Designing a nanobody against a hemerythrin family protein

The binder covers a surface formed by two neighbouring helices and the short loop between them on a hemerythrin family protein from Hyphomicrobiales. Alanines and a leucine give this surface a shallow nonpolar character, with glutamates, an arginine, a threonine and a histidine set among them.

The target sequence is: MTVPPLEDLVLGLPEIDDDHAESIALWTAARDAGPAEFGTRLAAFVEHLAAHFAREETLMRRIAYKEIVHHRAEHARVVVEGRRFAAQAMGGRTMMARAWATDWVPDWYRRHVLMFDSEVARVAKAAGAA

The starting nanobody is: EVQLVESGGGLVQPGGSLRLSCAASGRTSSIFSVGWFRQAPGQEREFVALIIIKYRITDYSDSAKGRFTISRDNAKNTVYLQMNSLKPEDTGVYFCAAELLPGLGEYYWGQGTQVTVSS

Folding the sequences together gives this model.
């Protein structure tokens, strides 16, 4: 099964698509950051992600999306874990935080967009709720 | 383009305080981060403090932690560095720098303001 690059996962909902583009930019800045800057860039990515999830959850409530509880639960787990790694990185403990950011996050984010966000977008467009 | 103007430097006794200002003009809505750096005579420029504007994430050098606070006033497009418990080794020219893209330390620099802590 072929998984497209993150840049190609456009859902056709402008606010959500803009959030994904900013997520990619912030993640890239953290990935490429040297040791002195990694913690602050990772923290910025995680806080953007939390804000993005809040916007998605508002959309899900507006359209009465059936699986909102599961979707929100995954959002919460990722934000809690991300904040923990960002705090470790800001304190100088970067090895696990980099592994999370470079190895786990891209695969998770891609799956999340393909499996959950695209279904929410499809339902939202059918309901005219964009 | 972004232009930065520092102010608030001066002469102060050890233990004293100063507040530096970094006023930004131009494409200020595009600023990702603002940092403060300092350079003593004969030394390389060194990092002091950083604020990531949108998320208000701050970071400090070891020498600044506990004594300096970076903050901003959104209404005035101004970032401040409050410097308390100043020591002679804090003497130098203080520069602010802005980064427009979330990147790896490419900055637009101000001209600097002199801070002198006399023993």
């Amino acid at each position: 099964m072929t998984v497209p690059p993150l840049e190609d996962l456009v859902l056709g909902l402008p606010e959500i698509d803009d959030d994904h583009a900013e997520s990619i930019a912030l993640w890239t800045a953290a990935r490429d950051a040297g040791p002195a800057e990694f913690g602050t860039r990772l923290a910025a990515f995680v806080e953007h992600l939390a804000a993005h999830f809040a916007r998605e959850e508002t959309l899900m409530r507006r359209i009465a999306y059936k699986e909102i509880v599961h979707h929100r639960a995954e959002h919460a787990r990722v934000v809690v874990e991300g904040r923990r790694f960002a705090a470790q990185a800001m304190g100088g403990r970067t090895m696990m935080a980099r592994a999370w950011a470079t190895d786990w996050v891209p695969d998770w984010y891609r799956r999340h967009v393909l499996m959950f966000d695209s279904e929410v977008a499809r339902v939202a467009k059918a309901a005219g709720a964009a | 383009e972004v232009q930065l103007v520092e102010s608030g430097g001066g002469l102060v006794q050890p233990g004293g305080s100063l507040r530096l200002s970094c006023a930004a003009s131009g494409r200020t809505s595009s600023i990702f981060s603002v940092g403060w750096f300092r350079q003593a005579p004969g030394q390389e420029r060194e990092f002091v403090a950083l604020i990531i504007i949108k998320y208000r994430i701050t970071d400090y050098s070891d020498s600044a932690k506990g004594r300096f606070t970076i903050s901003r006033d959104n209404a005035k497009n101004t970032v401040y560095l409050q410097m308390n418990s100043l020591k002679p080794e804090d003497t130098g020219v203080y520069f602010c720098a802005a980064e427009l893209l979330p990147g790896l330390g490419e900055y637009y620099w101000g001209q600097g303001t002199q801070v002198t802590v006399s023993s």

Residues are numbered sequentially along each chain, without an antibody numbering scheme. All structures and mutational effects here are inferred from computer predictions of the complex, not measured. Each trial mutates the nanobody and is compared with the parent sequence, the best design up to that point.

At the start, the nanobody's CDR2 loop lies along the target helix running through Thr40 to His48, while its Lys54 forms a salt bridge with target Glu22. The CDR1 and CDR3 loops meet target Leu26 and Arg41, the latter pairing with the nanobody's Glu99.

The first trial puts glycine in place of Tyr55 and phenylalanine in place of Ile57, both in CDR2. The result is a large predicted loss. Tyr55 lies against target Leu26, Ala44, Glu47 and His48, hydrogen bonding to the histidine, and Ile57 covers Thr40, Ala43 and Ala44. The variant has no reliable binding pose, perhaps because one mutation leaves a gap while the other crowds the helix.

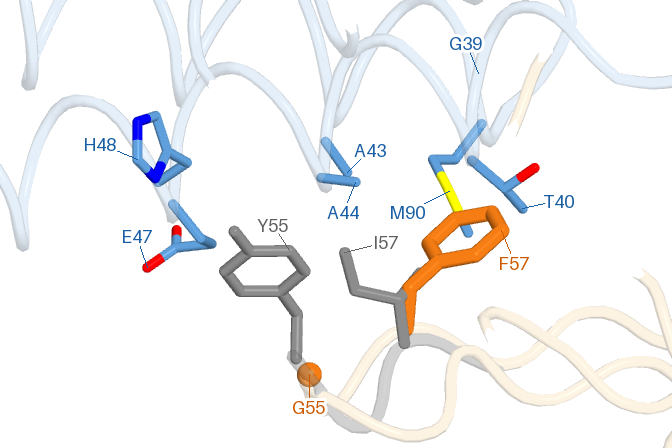
Gly55 and Phe57 overlaid on the parent pose near target Ala44, Glu47 and His48, with old side chains gray, new ones orange and target residues blue. In every panel, a dashed line is a polar contact in that particular model; the text follows the consensus of the predictions, so the two can differ.

With valine in place of Phe32 in CDR1 and lysine in place of Tyr107 in CDR3, predicted affinity is far lower. Phe32 rests on target Leu26 and Arg41, whereas Tyr107 only grazes Arg41. The complex becomes uncertain; valine may be too short to replace the ring.

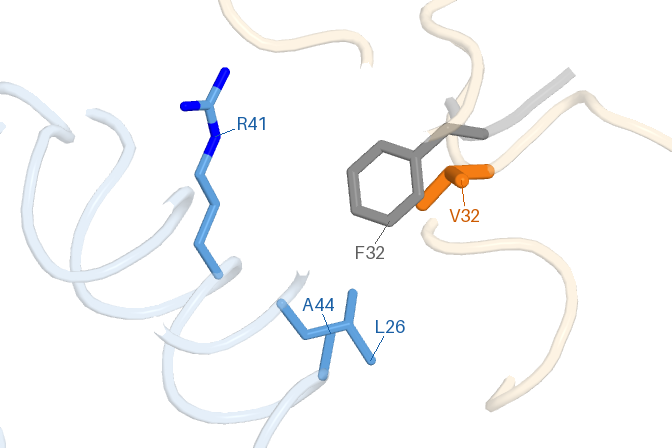
Valine in place of Phe32, near target Leu26, Arg41 and Ala44.

Arginine in place of Tyr55, with tyrosine in place of Gly103 in CDR3, is predicted to be strongly deleterious. No convincing pose emerges. Arginine lacks the aromatic face that meets the target helix, and a bulky ring may not fit where Gly103 skims target Ala29 and Arg41.

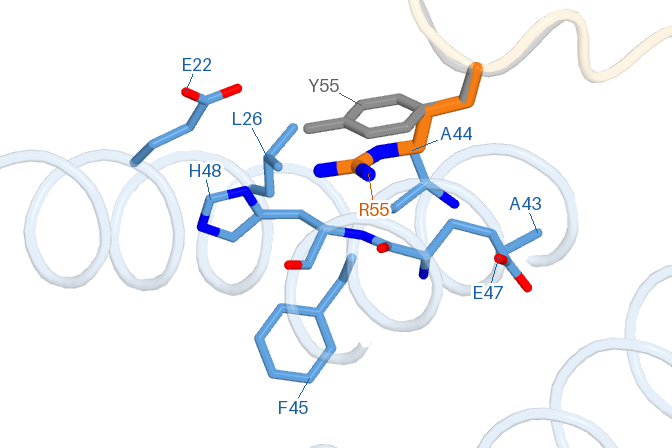
Arg55 overlaid on the parent pose near target Leu26, Glu47 and His48.

Next come isoleucine in place of Phe32 and proline in place of Leu104, giving a large predicted loss. Leu104, in CDR3, has no consistent target contact here, but proline could reshape its loop. Isoleucine stays nonpolar yet may cover target Leu26 and Arg41 poorly. The binding geometry is unresolved.

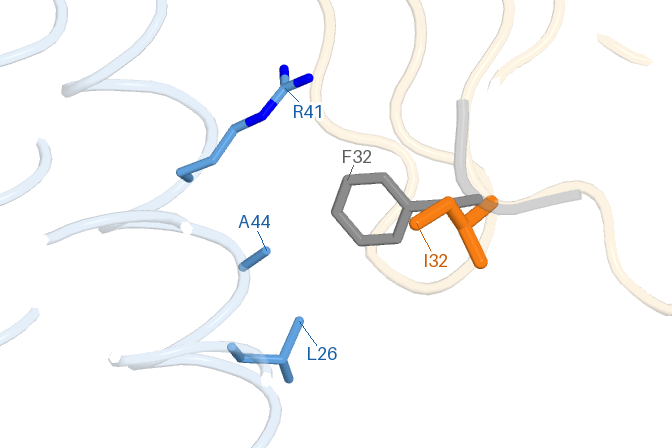
Ile32 overlaid on the parent pose near target Leu26, Arg41 and Ala44.

Arginine in place of Lys54 and lysine in place of Tyr107 yield a predicted gain. Arg54 keeps the salt bridge to target Glu22, and its guanidinium group may engage the carboxylate better. Lys107 pairs with target Glu37, although it also approaches the like-charged Arg41. Elsewhere, Leu101 meets target Glu22, Phe32 trades Arg41 for Ala44, Pro102 leaves Leu26, and the Tyr55 hydrogen bond drops out. Both mutations enter the parent sequence. Since Lys107 is tolerated here, Val32 becomes the likelier cause of the second trial's loss.

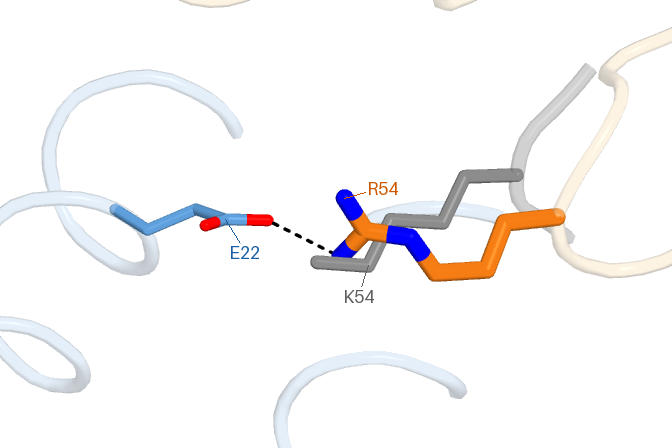
Arginine in place of Lys54, beside target Glu22.

Isoleucine in place of Leu50 and glycine in place of Asp59, both in CDR2, are predicted to be strongly beneficial. Ile50 still rests on target Thr40, while Gly59 hardly reaches it. The framework residue Phe47 now settles against target Ala36 and Glu37, as Phe32 and Tyr55 leave Ala44 and Ile57 leaves Thr40. Removing the aspartate may allow a closer approach and ease repulsion from Glu37, though the two effects are not separated. Both mutations are carried forward. In this new parent sequence, Tyr55 again hydrogen bonds to target His48, and Leu104 lies on Ala25 and Leu26.

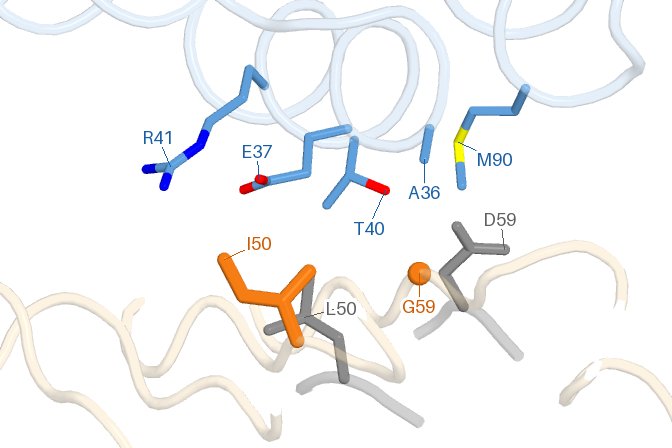
Ile50 and Gly59 near target Ala36, Glu37 and Thr40.

Predicted affinity is lower with leucine in place of Phe32 and proline in place of Leu104. Leu32 retains the contact with target Leu26, but Pro104 gives up Ala25 and Leu26 for Thr28. Ile57 picks up target Thr40 and Glu47, which apparently does not compensate for the thinner cover over the nonpolar patch.

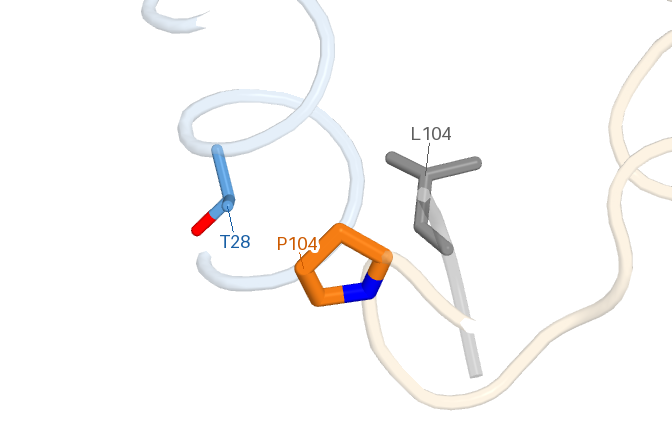
Pro104 near target Thr28, with the parent overlaid on the new pose.

Threonine in place of Ser33 in CDR1, together with valine in place of Leu104, is predicted to be neutral. Thr33 brushes target Arg41 just as serine does, and Val104 holds Ala25 while losing Leu26. A smaller aliphatic side chain seems adequate here. The parent sequence stays.

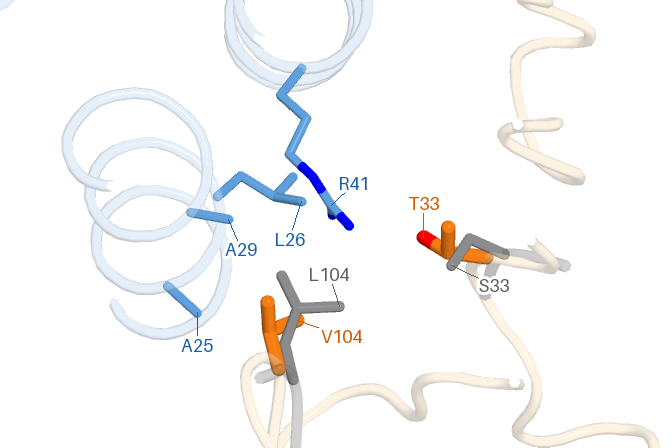
Thr33 and Val104 near target Ala25, Leu26 and Arg41.

A trial with arginine in place of Tyr55 and glycine in place of Leu101 in CDR3 brings a steep predicted loss. It removes the ring lying on target Glu47 and His48 and the side chain resting on Glu22, and no dependable pose remains. Proximity to a glutamate does not, it seems, make a position suitable for arginine.

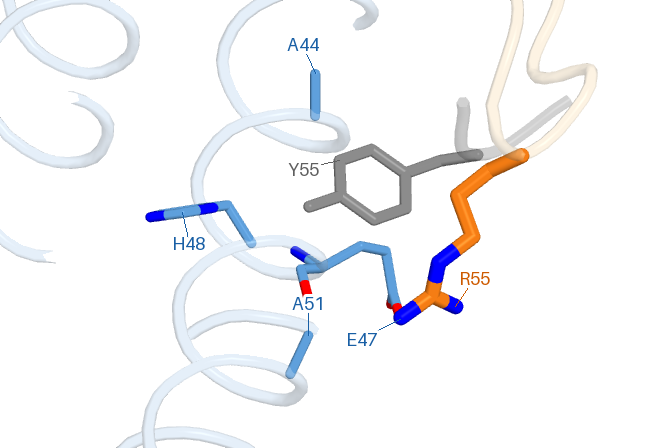
Arg55 overlaid on the parent pose near target Glu47, His48 and Ala51.

For leucine in place of Ile52 in CDR2 and aspartate in place of Glu99, predicted affinity is much lower. Both look conservative, yet the nanobody cannot be placed with confidence. Leucine branches differently from the isoleucine fitted against target Thr40 and Ala44, and aspartate, one carbon shorter, may struggle to reach Arg41.

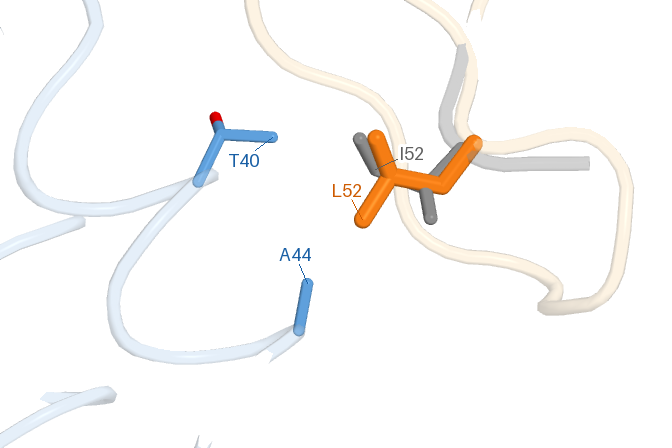
Leu52 overlaid on the parent pose near target Thr40 and Ala44.

Leucine in place of Ile50 and glycine in place of Arg54 are predicted to be deleterious. The restored leucine touches both Thr40 and Arg41 of the target, but Gly54 has no lasting contact. The missing salt bridge to Glu22 is the more obvious explanation, although the reversion may contribute.

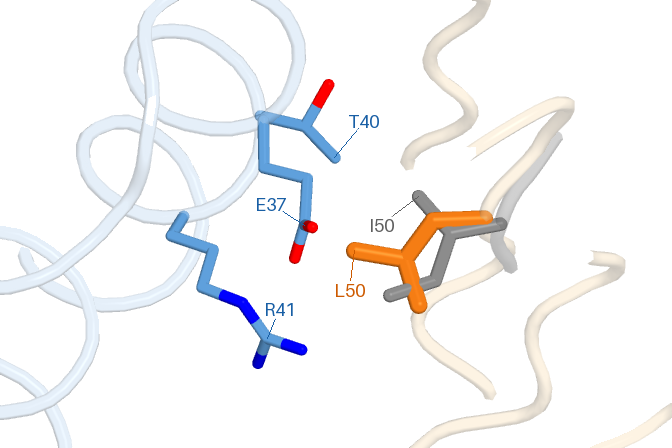
Leucine in place of Ile50, near target Glu37, Thr40 and Arg41.

A large predicted loss follows leucine in place of Tyr55 and glutamine in place of Gly59. Leucine cannot hydrogen bond to target His48, and glutamine returns bulk to the space beside Thr40. Either could explain why the pose is no longer well defined.

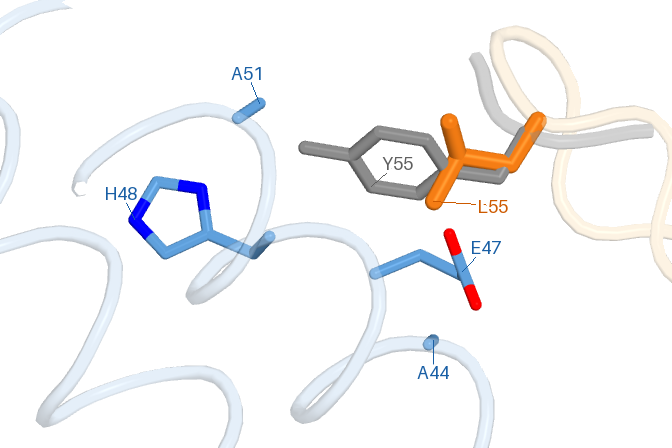
Leu55 overlaid on the parent pose near target Glu47 and His48.

Alanine in place of Thr58 in CDR2 and isoleucine in place of Leu104 leave predicted affinity essentially unchanged. Either residue at 58 only skirts target Thr40 and Met90. Ile104 keeps Leu26 but loses Ala25, and Ile57 gains Met90. Both mutated positions appear forgiving, and the parent sequence is retained.

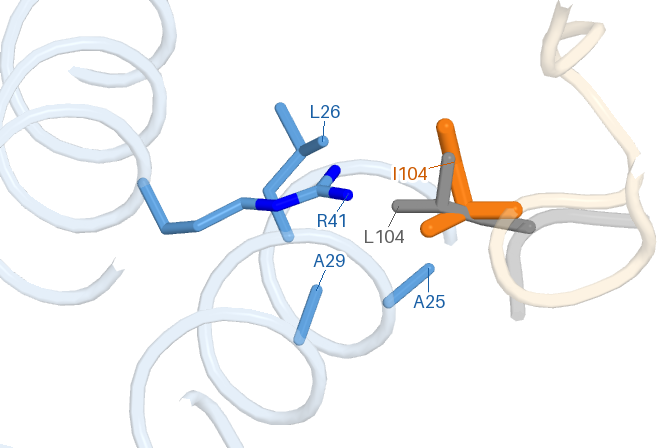
Isoleucine in place of Leu104, near target Ala25, Leu26 and Ala29.

With arginine in place of Tyr55 and serine in place of Thr58, predicted affinity is sharply lower, and the pose is uncertain. Position 58 contributes little contact and has just tolerated alanine, so the loss of the tyrosine against target Glu47 and His48 is the probable cause.

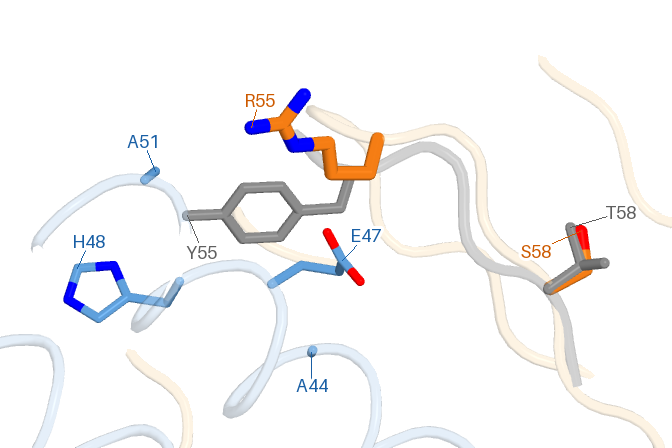
The variant with Arg55 and Ser58 overlaid on the parent pose near target Glu47 and His48.

Glycine in place of Ser33 and valine in place of Ile57 produce a predicted loss. Gly33 forfeits a faint contact with target Arg41. Val57 shifts from Ala43 and Ala44 to Thr40 and Ala43, and Ile52 loses Thr40. The shorter side chain may fit the alanine surface less snugly, or glycine may loosen CDR1.

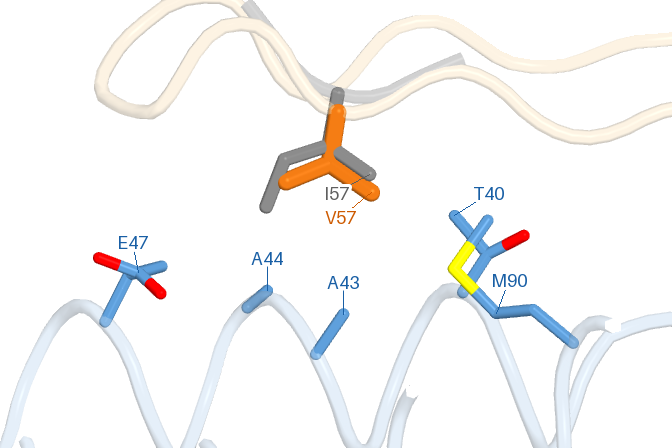
Valine in place of Ile57, near target Thr40, Ala43 and Ala44.

Tyrosine in place of Ile50 and glutamine in place of Glu99 are predicted to be highly deleterious. The ring may crowd target Thr40, and uncharged glutamine cannot form the salt bridge with Arg41. No credible complex is available to distinguish these explanations.

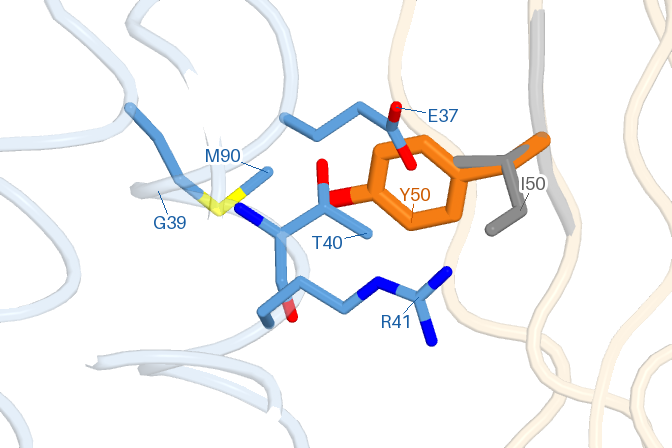
Tyr50 overlaid on the parent pose near target Glu37, Thr40 and Arg41.

Asparagine in place of both Arg54 and Tyr55 gives a large predicted loss. These short, neutral side chains supply neither the charge for target Glu22 nor the ring for Glu47 and His48, which plausibly explains the lack of a settled pose.

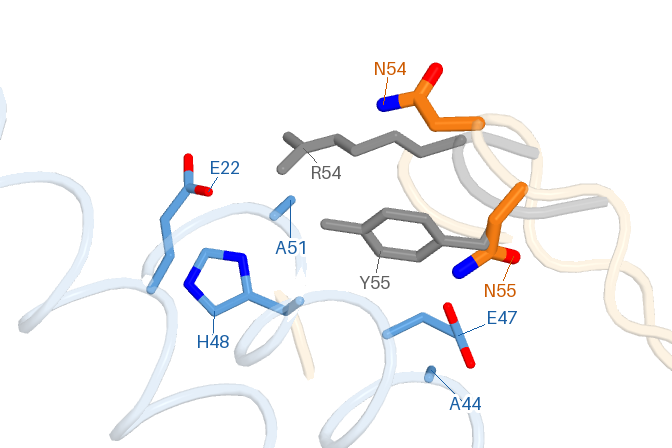
Asn54 and Asn55 overlaid on the parent pose near target Glu22, Glu47 and His48.

The best design therefore comes from the sixth trial and carries Ile50, Arg54, Gly59 and Lys107. Its interface is confidently modelled, and its predicted affinity is far higher than that of the starting nanobody. Lys107 remains near target Arg41 without retaining its Glu37 salt bridge, so its own value is uncertain.

The final sequence is: EVQLVESGGGLVQPGGSLRLSCAASGRTSSIFSVGWFRQAPGQEREFVAIIIIRYRITGYSDSAKGRFTISRDNAKNTVYLQMNSLKPEDTGVYFCAAELLPGLGEKYWGQGTQVTVSS

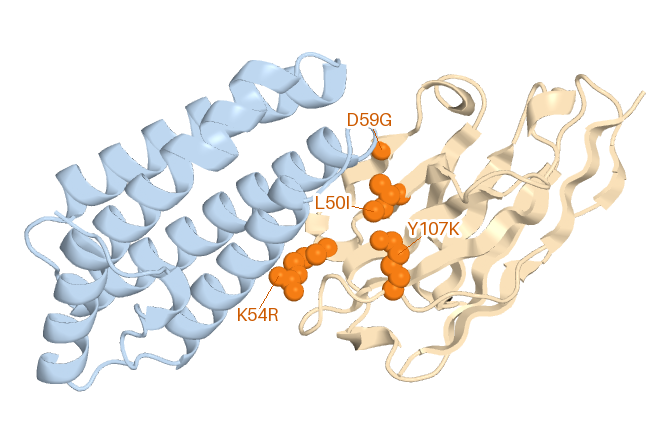
The final complex, with the target pale blue, the nanobody pale orange and the mutated side chains as orange spheres.

On this target, the predictions favor close nonpolar packing supported by complementary charges. In the nanobody, that means tyrosine at 55 against target Glu47 and His48, and isoleucines at 50, 52 and 57 along target Thr40, Ala43 and Ala44. They favor phenylalanine at 32 and an aliphatic residue at 104 over the target's Ala25 and Leu26 patch, with Leu101 beside Glu22. Arginine at 54 answers target Glu22, and glutamate at 99 answers Arg41. Glycine at 59 accompanies the fit of Phe47 against target Ala36 and Glu37, while positions 33 and 58 tolerate some small substitutions. Because mutations come in pairs, individual preferences remain inferences, but the predictions argue against replacing Tyr55 or Phe32, weakening either salt bridge, putting proline at 104, or adding bulk beside target Thr40.